User: The target is a gamma-butyrobetaine hydroxylase-like N-terminal domain-containing protein from an Acidobacteriota bacterium.

Target sequence: MPRPTGGQGTTPTKIKKISPGELMILWADGHETHHLAPVLRGMCPCASCKDEMTGMRMILPIHIPDNLEFRKIEIVGQYALQFEWSDGHRTGIYSFEYLRELCACRECKHQD

Starting nanobody: EVQLVESGGGLVQAGGSLRLSCVASGITDSMLYMAWYRQPPGNERDWVATIFRKHKKYADSVKGRFTVSRDNAKNTLYLQMNSLEPEDTATYYCWDFFERIWGQGTLVTVSS

In silico complex, binder last:
């Protein structure tokens, strides 16, 4: 399902690793999102995380440890982040639009 | 304590439809990150679908036929199953990522 892009709600103004397993993003519309590494890892958009038939592991939420950590965080092309996780996986590209949609706060949950 | 209770299972002919429900008992607003699994008779538990916020993922075997959704006001997770096939016969379980708990399951039998 395509989602609208753009605007202040998908433009980050600050990106901060608060702890080894938690990332905070402040957006231009003033909203602040908090992302837990296990949650982001389970929502990895790369093809290999979805395709068990290629011989690569499909990531299932039950298999993700609670203590997963961000090992490395890189900005890609000014439109996305790429993570290296403490389990060694690193192929996912998370657009800022996607990251905004992954907000776990009660306000965003209720808007669904 | 929080418990998950599935319902809506039953006997249905191939080509038919069923809607499964998963309701959290107890005080929780954590049904944010949920999954459906199924266990065919004599087999291991297989992943069916995952939902986080509005984002949904499906196993290839059910994509296009099954839809996962959540009603936040009712604290209820749904699995709409269309175009059912005999190989969909299984006990269906819901799973809560944050609570790390399973429901007791609801049996779906699809006759040819």

What does the site look like?

Reply: It centers on a hydrophobic patch of target V39, M43 and L102, with P61 and I62 alongside. Binder Y33, F52 and H55 cover the patch, while CDR3 and framework aromatics gather around target P61 and I62. Binder D29, R53 and R100 form salt bridges with target R106, D112 and D66, respectively.

All structures and binding effects here are predicted, and none are measured. Numbering runs sequentially along each chain, without an antibody scheme.

User: With the starting design as parent, estimate whether S30A+F97P improves, impairs or maintains binding.

Reply: It is predicted to impair binding. Binder F97 in CDR3 rests against target P38 and P61, while binder S30 only grazes target K109. The variant cannot be placed reliably, so its contacts are unknown, but proline may both remove packing and constrain the loop.

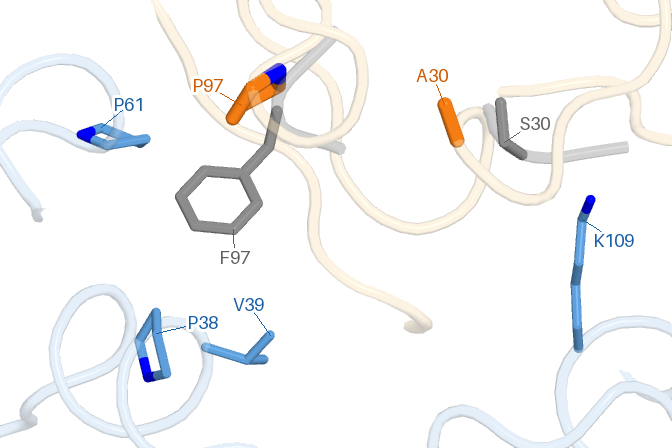
F97P and S30A laid onto the parent's pose, with old side chains gray, new ones orange, and target P38, V39, P61 and K109 blue. The close-ups each come from a single predicted structure, whose polar contacts are dashed; the text follows the consensus of the predictions, so the two can differ.

User: Is the interaction likely to be reinforced by Y33F+R100P?

Reply: No, it is predicted to weaken, and no dependable complex emerges. Proline cannot reproduce binder R100's salt bridge to target D66 or its side-chain hydrogen bond to the target's I64 backbone. That is a plausible cost, though inseparable from removing the hydroxyl of Y33 in CDR1.

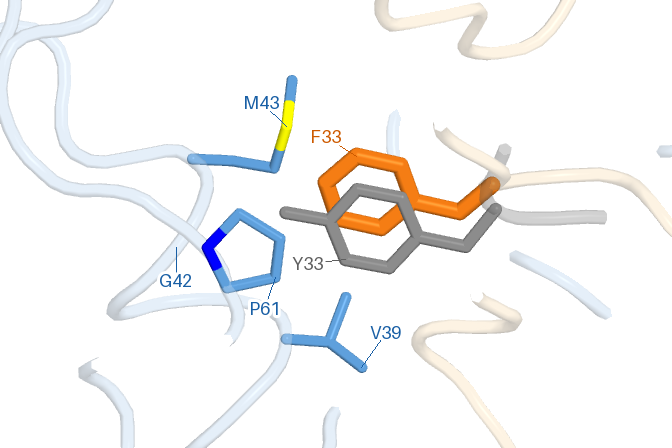
Y33F beside target V39, G42, M43 and P61.

User: Describe the predicted binding consequence of W95Y+R100E.

Reply: Decline. The variant's placement is uncertain. Glutamate would put a negative charge near target D66, and tyrosine offers less surface than binder W95 for covering target P61 and I62.

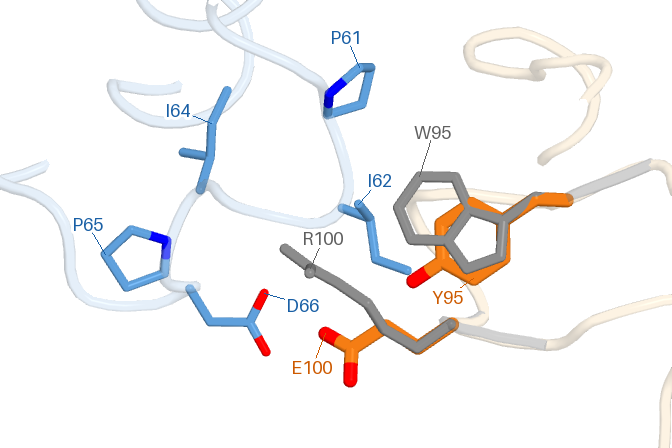
R100E and W95Y laid onto the parent's pose near target P61, I62, I64 and D66.

User: Would you keep K54S+K57Q+W95N+F98L or drop it?

Reply: Drop it; predicted binding suffers. In the parent, these positions touch target D112, the G42 backbone, P61 with I62, and V39, respectively. Putting a small polar asparagine against nonpolar residues looks costly, but with four mutations and no trustworthy structure, the cause stays open.

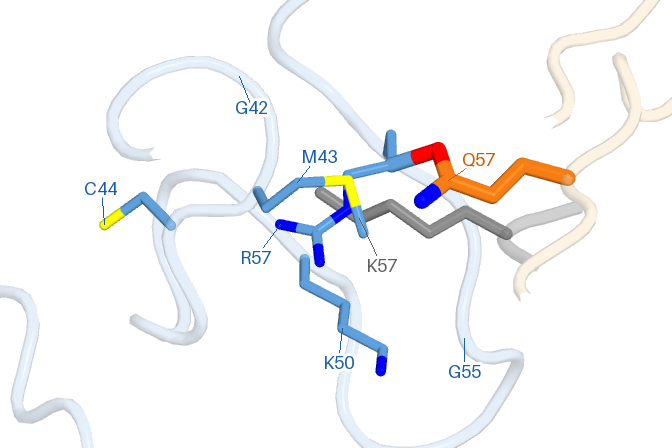
K57Q near target G42, M43, K50 and R57.

User: Should T50I+F97D improve, impair or maintain binding?

Reply: It is expected to impair binding, and the model finds no clear docking. Aspartate would bring a charge against the nonpolar rings of target P38 and P61, where shedding its water could be expensive. Binder T50 in CDR2 only brushes target P61.

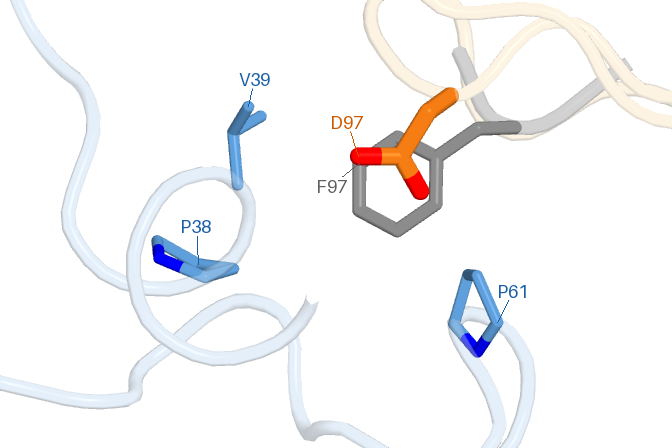
F97D beside target P38, V39 and P61.

User: Is S30H+Y33F+F52W+F98Y likely to reinforce the interaction?

Reply: No, the prediction is a weaker interaction with unresolved geometry. Binder Y33, F52 and F98 all meet target V39, so three rings change around one spot. Tryptophan may be too bulky where binder F52 also fits against target M43, L102 and A104.

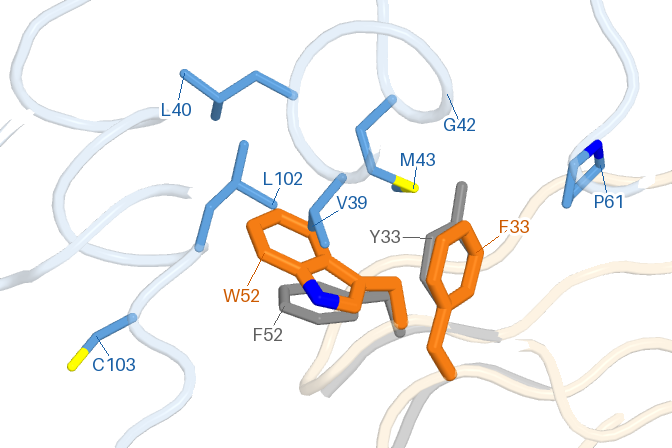
F52W and Y33F laid onto the parent's pose among target V39, M43, P61 and L102.

User: What is the expected effect of D29S+T50G?

Reply: Decline. Serine gives up the charge that pairs binder D29 with target R106, and glycine might loosen the start of CDR2. Neither explanation can be checked, because the modelled complex is unreliable.

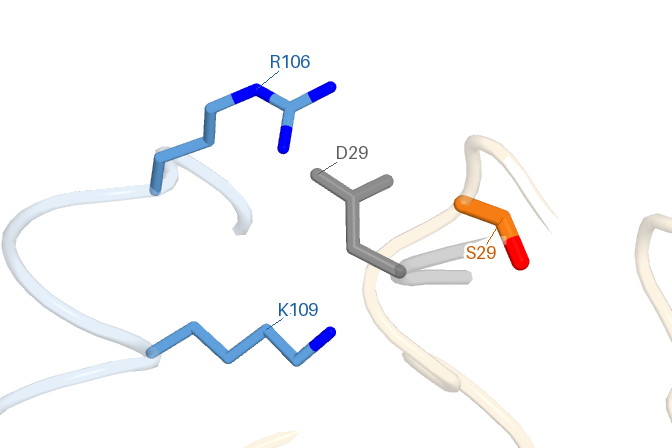
D29S laid onto the parent's pose near target R106 and K109.

User: Would you keep or drop L32S+Y33F?

Reply: Keep it; predicted binding improves, and this becomes the parent. In CDR1, S32 still touches target K109 but leaves A104, while binder F33 retains target V39 and trades M43 and P61 for P38.

Elsewhere, binder Y37 gains a hydrogen bond to the target's I62 backbone and binder W47 reaches target P61, although binder D29 loses its salt bridge to target R106. The benefit may come from this wider rearrangement, and neither mutation can be credited alone.

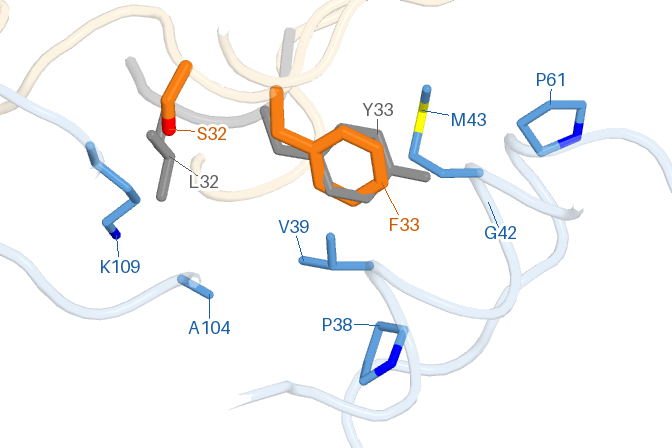
Y33F and L32S with target P38, V39, M43, P61, A104 and K109.

User: Estimate how S30A+S32R+R53K+K56F affects binding.

Reply: It is predicted to impair binding. Binder R53 in CDR2 hydrogen-bonds to the backbones of target E101, C103 and C108 and pairs with D112. Lysine keeps only the C103 bond, probably because one amine cannot span what arginine's branched tip can.

Binder R32 gains a bond to the target's A104 backbone, binder position 30 loses its bond to target H110, and binder position 56 stays marginal.

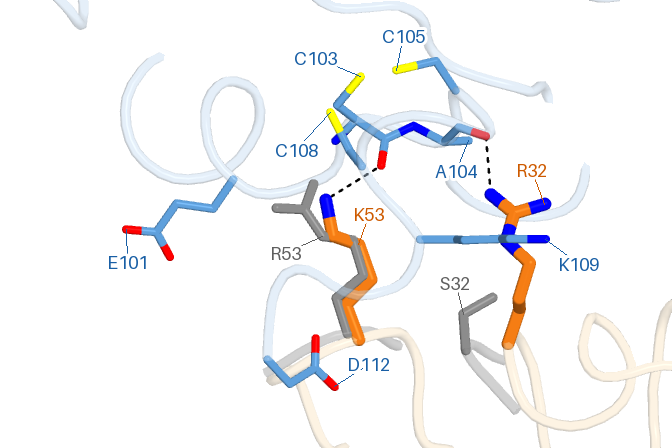
R53K and S32R with target E101, C103, A104, C108 and D112.

User: Is the interaction likely to be reinforced by S30D+F52W+R53S+K54R?

Reply: No, it is predicted to be severely undermined, with no credible bound arrangement. Serine is too short to recreate binder R53's network and has no charge for target D112. Enlarging the neighboring binder F52 may add crowding.

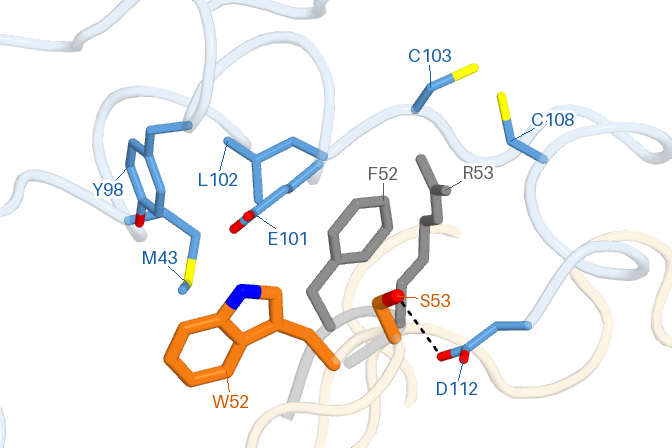
R53S and F52W near target M43, E101, L102, C103 and D112.

User: Give a verdict on the predicted consequence of F33Y+H55F+F97L+F98L.

Reply: Improvement. This variant becomes the parent, and the nanobody shifts on the target. Its restored Y33 hydrogen-bonds to the target's G42 backbone and regains M43 and P61. Binder F55 keeps histidine's contacts with target Y98, E101 and L102 and adds M43, plausibly suiting this largely nonpolar surface.

In CDR3, L97 exchanges target P61 for P38, V39 and I64, while binder L98 stays against target L36 and V39. The gain belongs to the set as a whole.

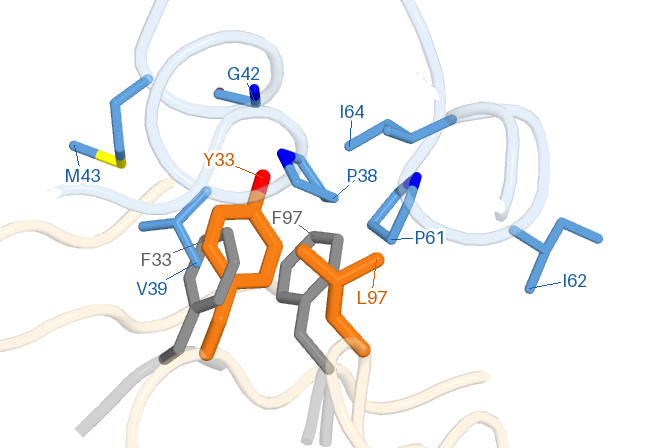
F33Y and F97L with target P38, V39, G42, M43, P61 and I64.

User: Would you keep R53H+R100K or drop it?

Reply: Drop it; predicted binding suffers badly, and the nanobody has no clear placement. Both arginines donate hydrogen bonds to target backbone, with binder R100 now reaching target I64 and P65. Histidine is shorter and mostly neutral, and lysine keeps the charge without arginine's geometry, so both anchors may weaken.

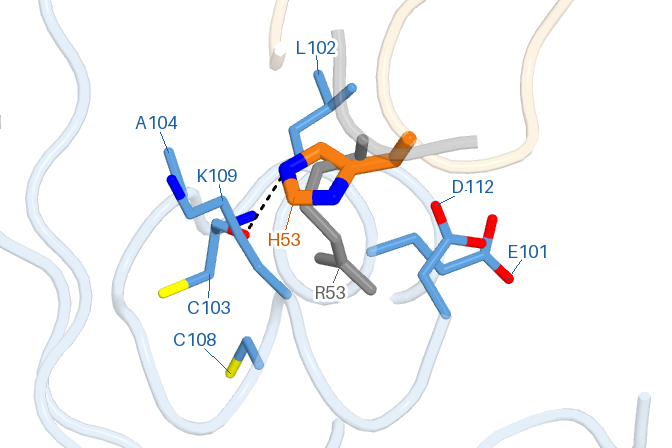
R53H near target E101, C103, C108 and D112.

User: Does S30G+R53K+F55L+L97M improve, impair or maintain binding?

Reply: It is expected to impair binding greatly. No reliable structure shows why, but lysine again replaces binder R53, and F55L removes a ring from target M43, Y98 and L102. L97M alters CDR3 packing too, whereas binder S30 has no stable contact in this parent.

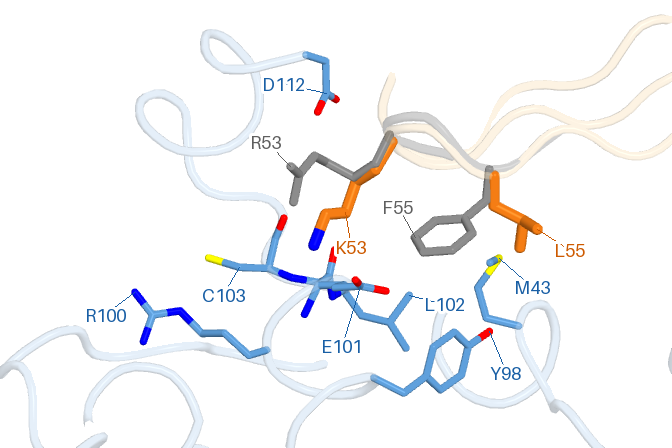
R53K and F55L laid onto the parent's pose near target M43, Y98, E101, L102 and D112.

User: Is Y33F+K57H likely to reinforce the interaction?

Reply: No, the computed interaction weakens. Binder F33 lacks the hydroxyl for bonding to target G42 and retains only P61. Binder H57 touches target R57 and L60, replacing lysine's contacts with the C49 backbone and D51. The nanobody moves, and its Y37 leaves target I62. Y33F accompanies a gain in the starting design, so its effect probably depends on the surrounding sequence.

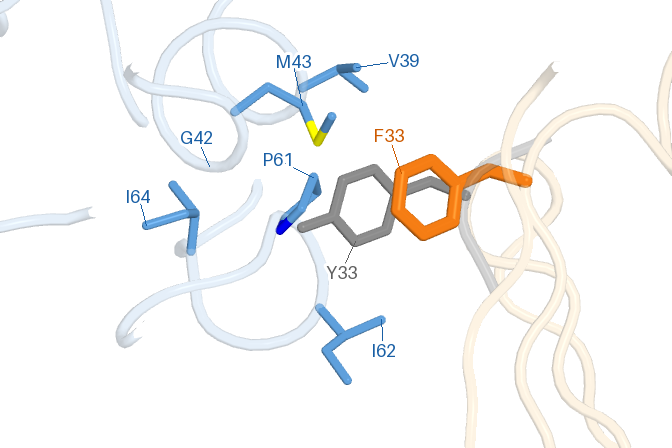
Y33F with target V39, G42, M43, P61 and I62.

User: Sum up the predicted effect of F52V+K57R.

Reply: Decline, and a steep one. Valine probably underfills the space that binder F52 occupies among target V39, M43, L102 and A104. Arginine might also disturb binder K57's bond to target C49, but the complex is too uncertain to tell.

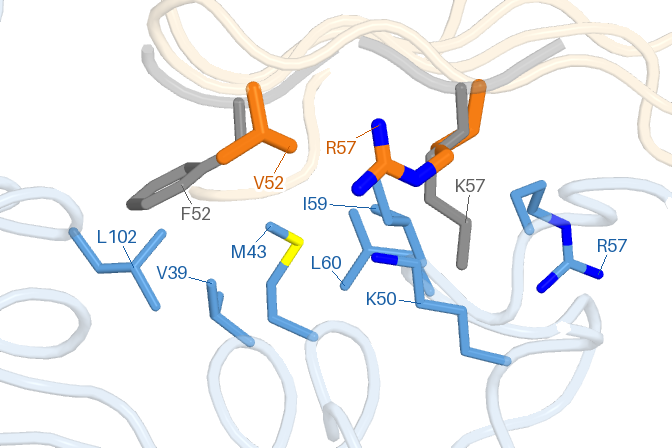
K57R and F52V near target V39, M43, R57, L60 and L102.

User: Would you keep or drop T28S+S32L+Y33F+K57H?

Reply: Either way; predicted binding hardly shifts, so the parent stays. Binder L32 settles against target A104 and K109, which serine only skims. Binder F33 keeps tyrosine's packing without the bond to target G42, and binder H57 meets target R57.

Adding T28S+S32L thus offsets the cost of Y33F+K57H. Leucine is the likelier reason, since binder position 28 makes no lasting contact.

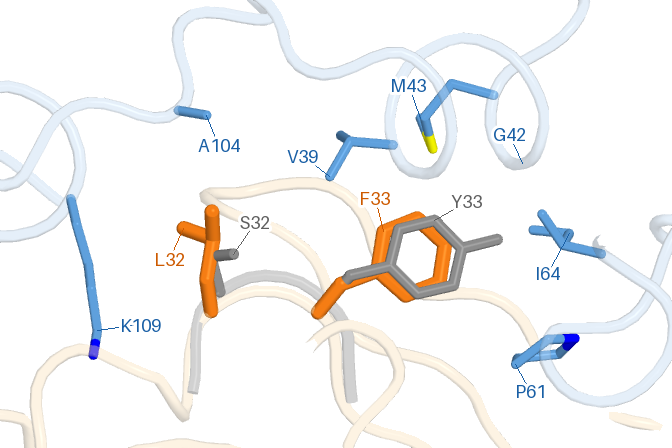
Y33F and S32L with target V39, G42, M43, P61, A104 and K109.

User: Estimate whether K57L+L97M improves, impairs or maintains binding.

Reply: It is predicted to impair binding severely, leaving no convincing complex. Leucine cannot make binder K57's hydrogen bond to target C49, and it removes a positive charge near target D51. Flexible methionine may also fit target P38, V39 and I64 less well than branched leucine.

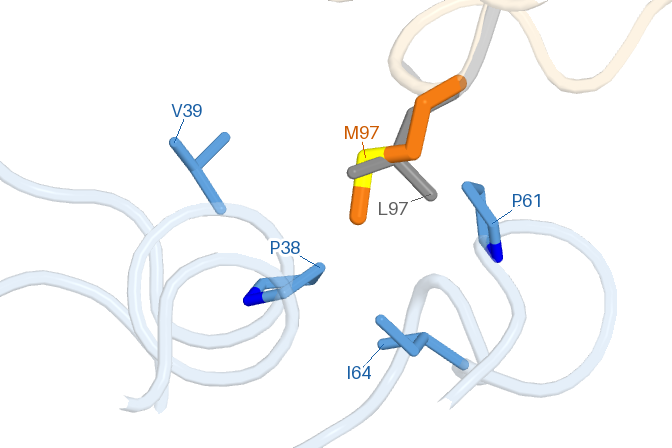
L97M beside target P38, V39, P61 and I64.

User: Is the interaction likely to be reinforced by S32L+K54R?

Reply: Yes, it is predicted to strengthen, and both mutations carry forward. Binder L32 turns a glancing touch on target A104 and K109 into packing, while binder R54, like the lysine before it, scarcely reaches target D112. Binder S30 gains a backbone hydrogen bond to target K109, though binder K57 loses its bond to target C49. The contacts point toward leucine as the main contributor, but no variant isolates it.

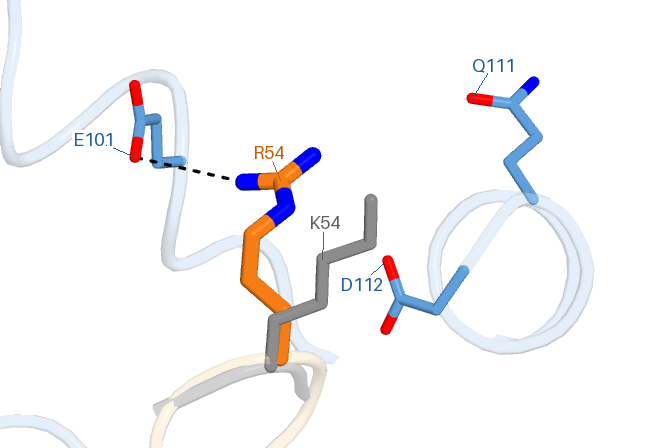
K54R near target E101, Q111 and D112.

User: Which design is best overall?

Reply: This latest variant, which differs from the start by K54R+H55F+F97L+F98L, with binder L32 and Y33 both restored. It is predicted to bind far better than the starting nanobody, and its interface is modelled with confidence.

Final sequence: EVQLVESGGGLVQAGGSLRLSCVASGITDSMLYMAWYRQPPGNERDWVATIFRRFKKYADSVKGRFTVSRDNAKNTLYLQMNSLEPEDTATYYCWDLLERIWGQGTLVTVSS

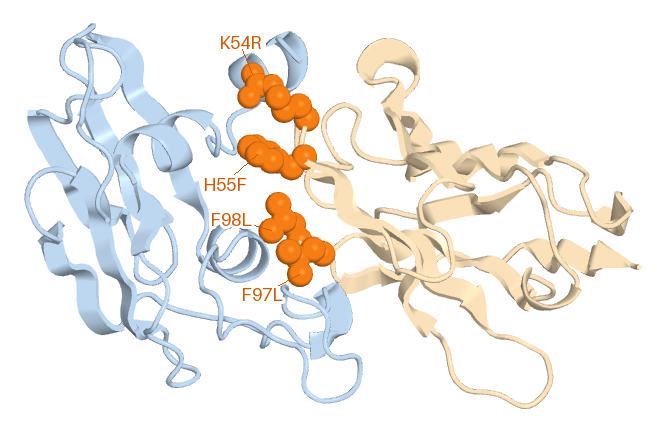
The final complex, with the target pale blue, the binder pale orange and side chains that differ from the start as orange spheres.

User: What does this target want from a binder?

Reply: The predictions favor an aromatic core of binder Y33, F52 and F55 over target V39, M43 and L102, with the tyrosine also bonding to target G42. They favor leucines around it, at binder position 32 against target A104 and K109, and at binder positions 97 and 98 against target P38, I64 and L36. Binder Y37, W47, W95 and W102 supply large rings for the target stretch from M56 to I62.

The favored polar anchors are binder R53 and R100, each combining hydrogen bonds to target backbone with a salt bridge, to D112 and D66 respectively.

The predictions argue against replacing either arginine, even with lysine, resizing binder F52, shrinking binder W95, or putting proline, aspartate or methionine at binder position 97. No variant that replaces binder K57 gains ground either. Every variant combines mutations, so these preferences for individual positions remain inferences.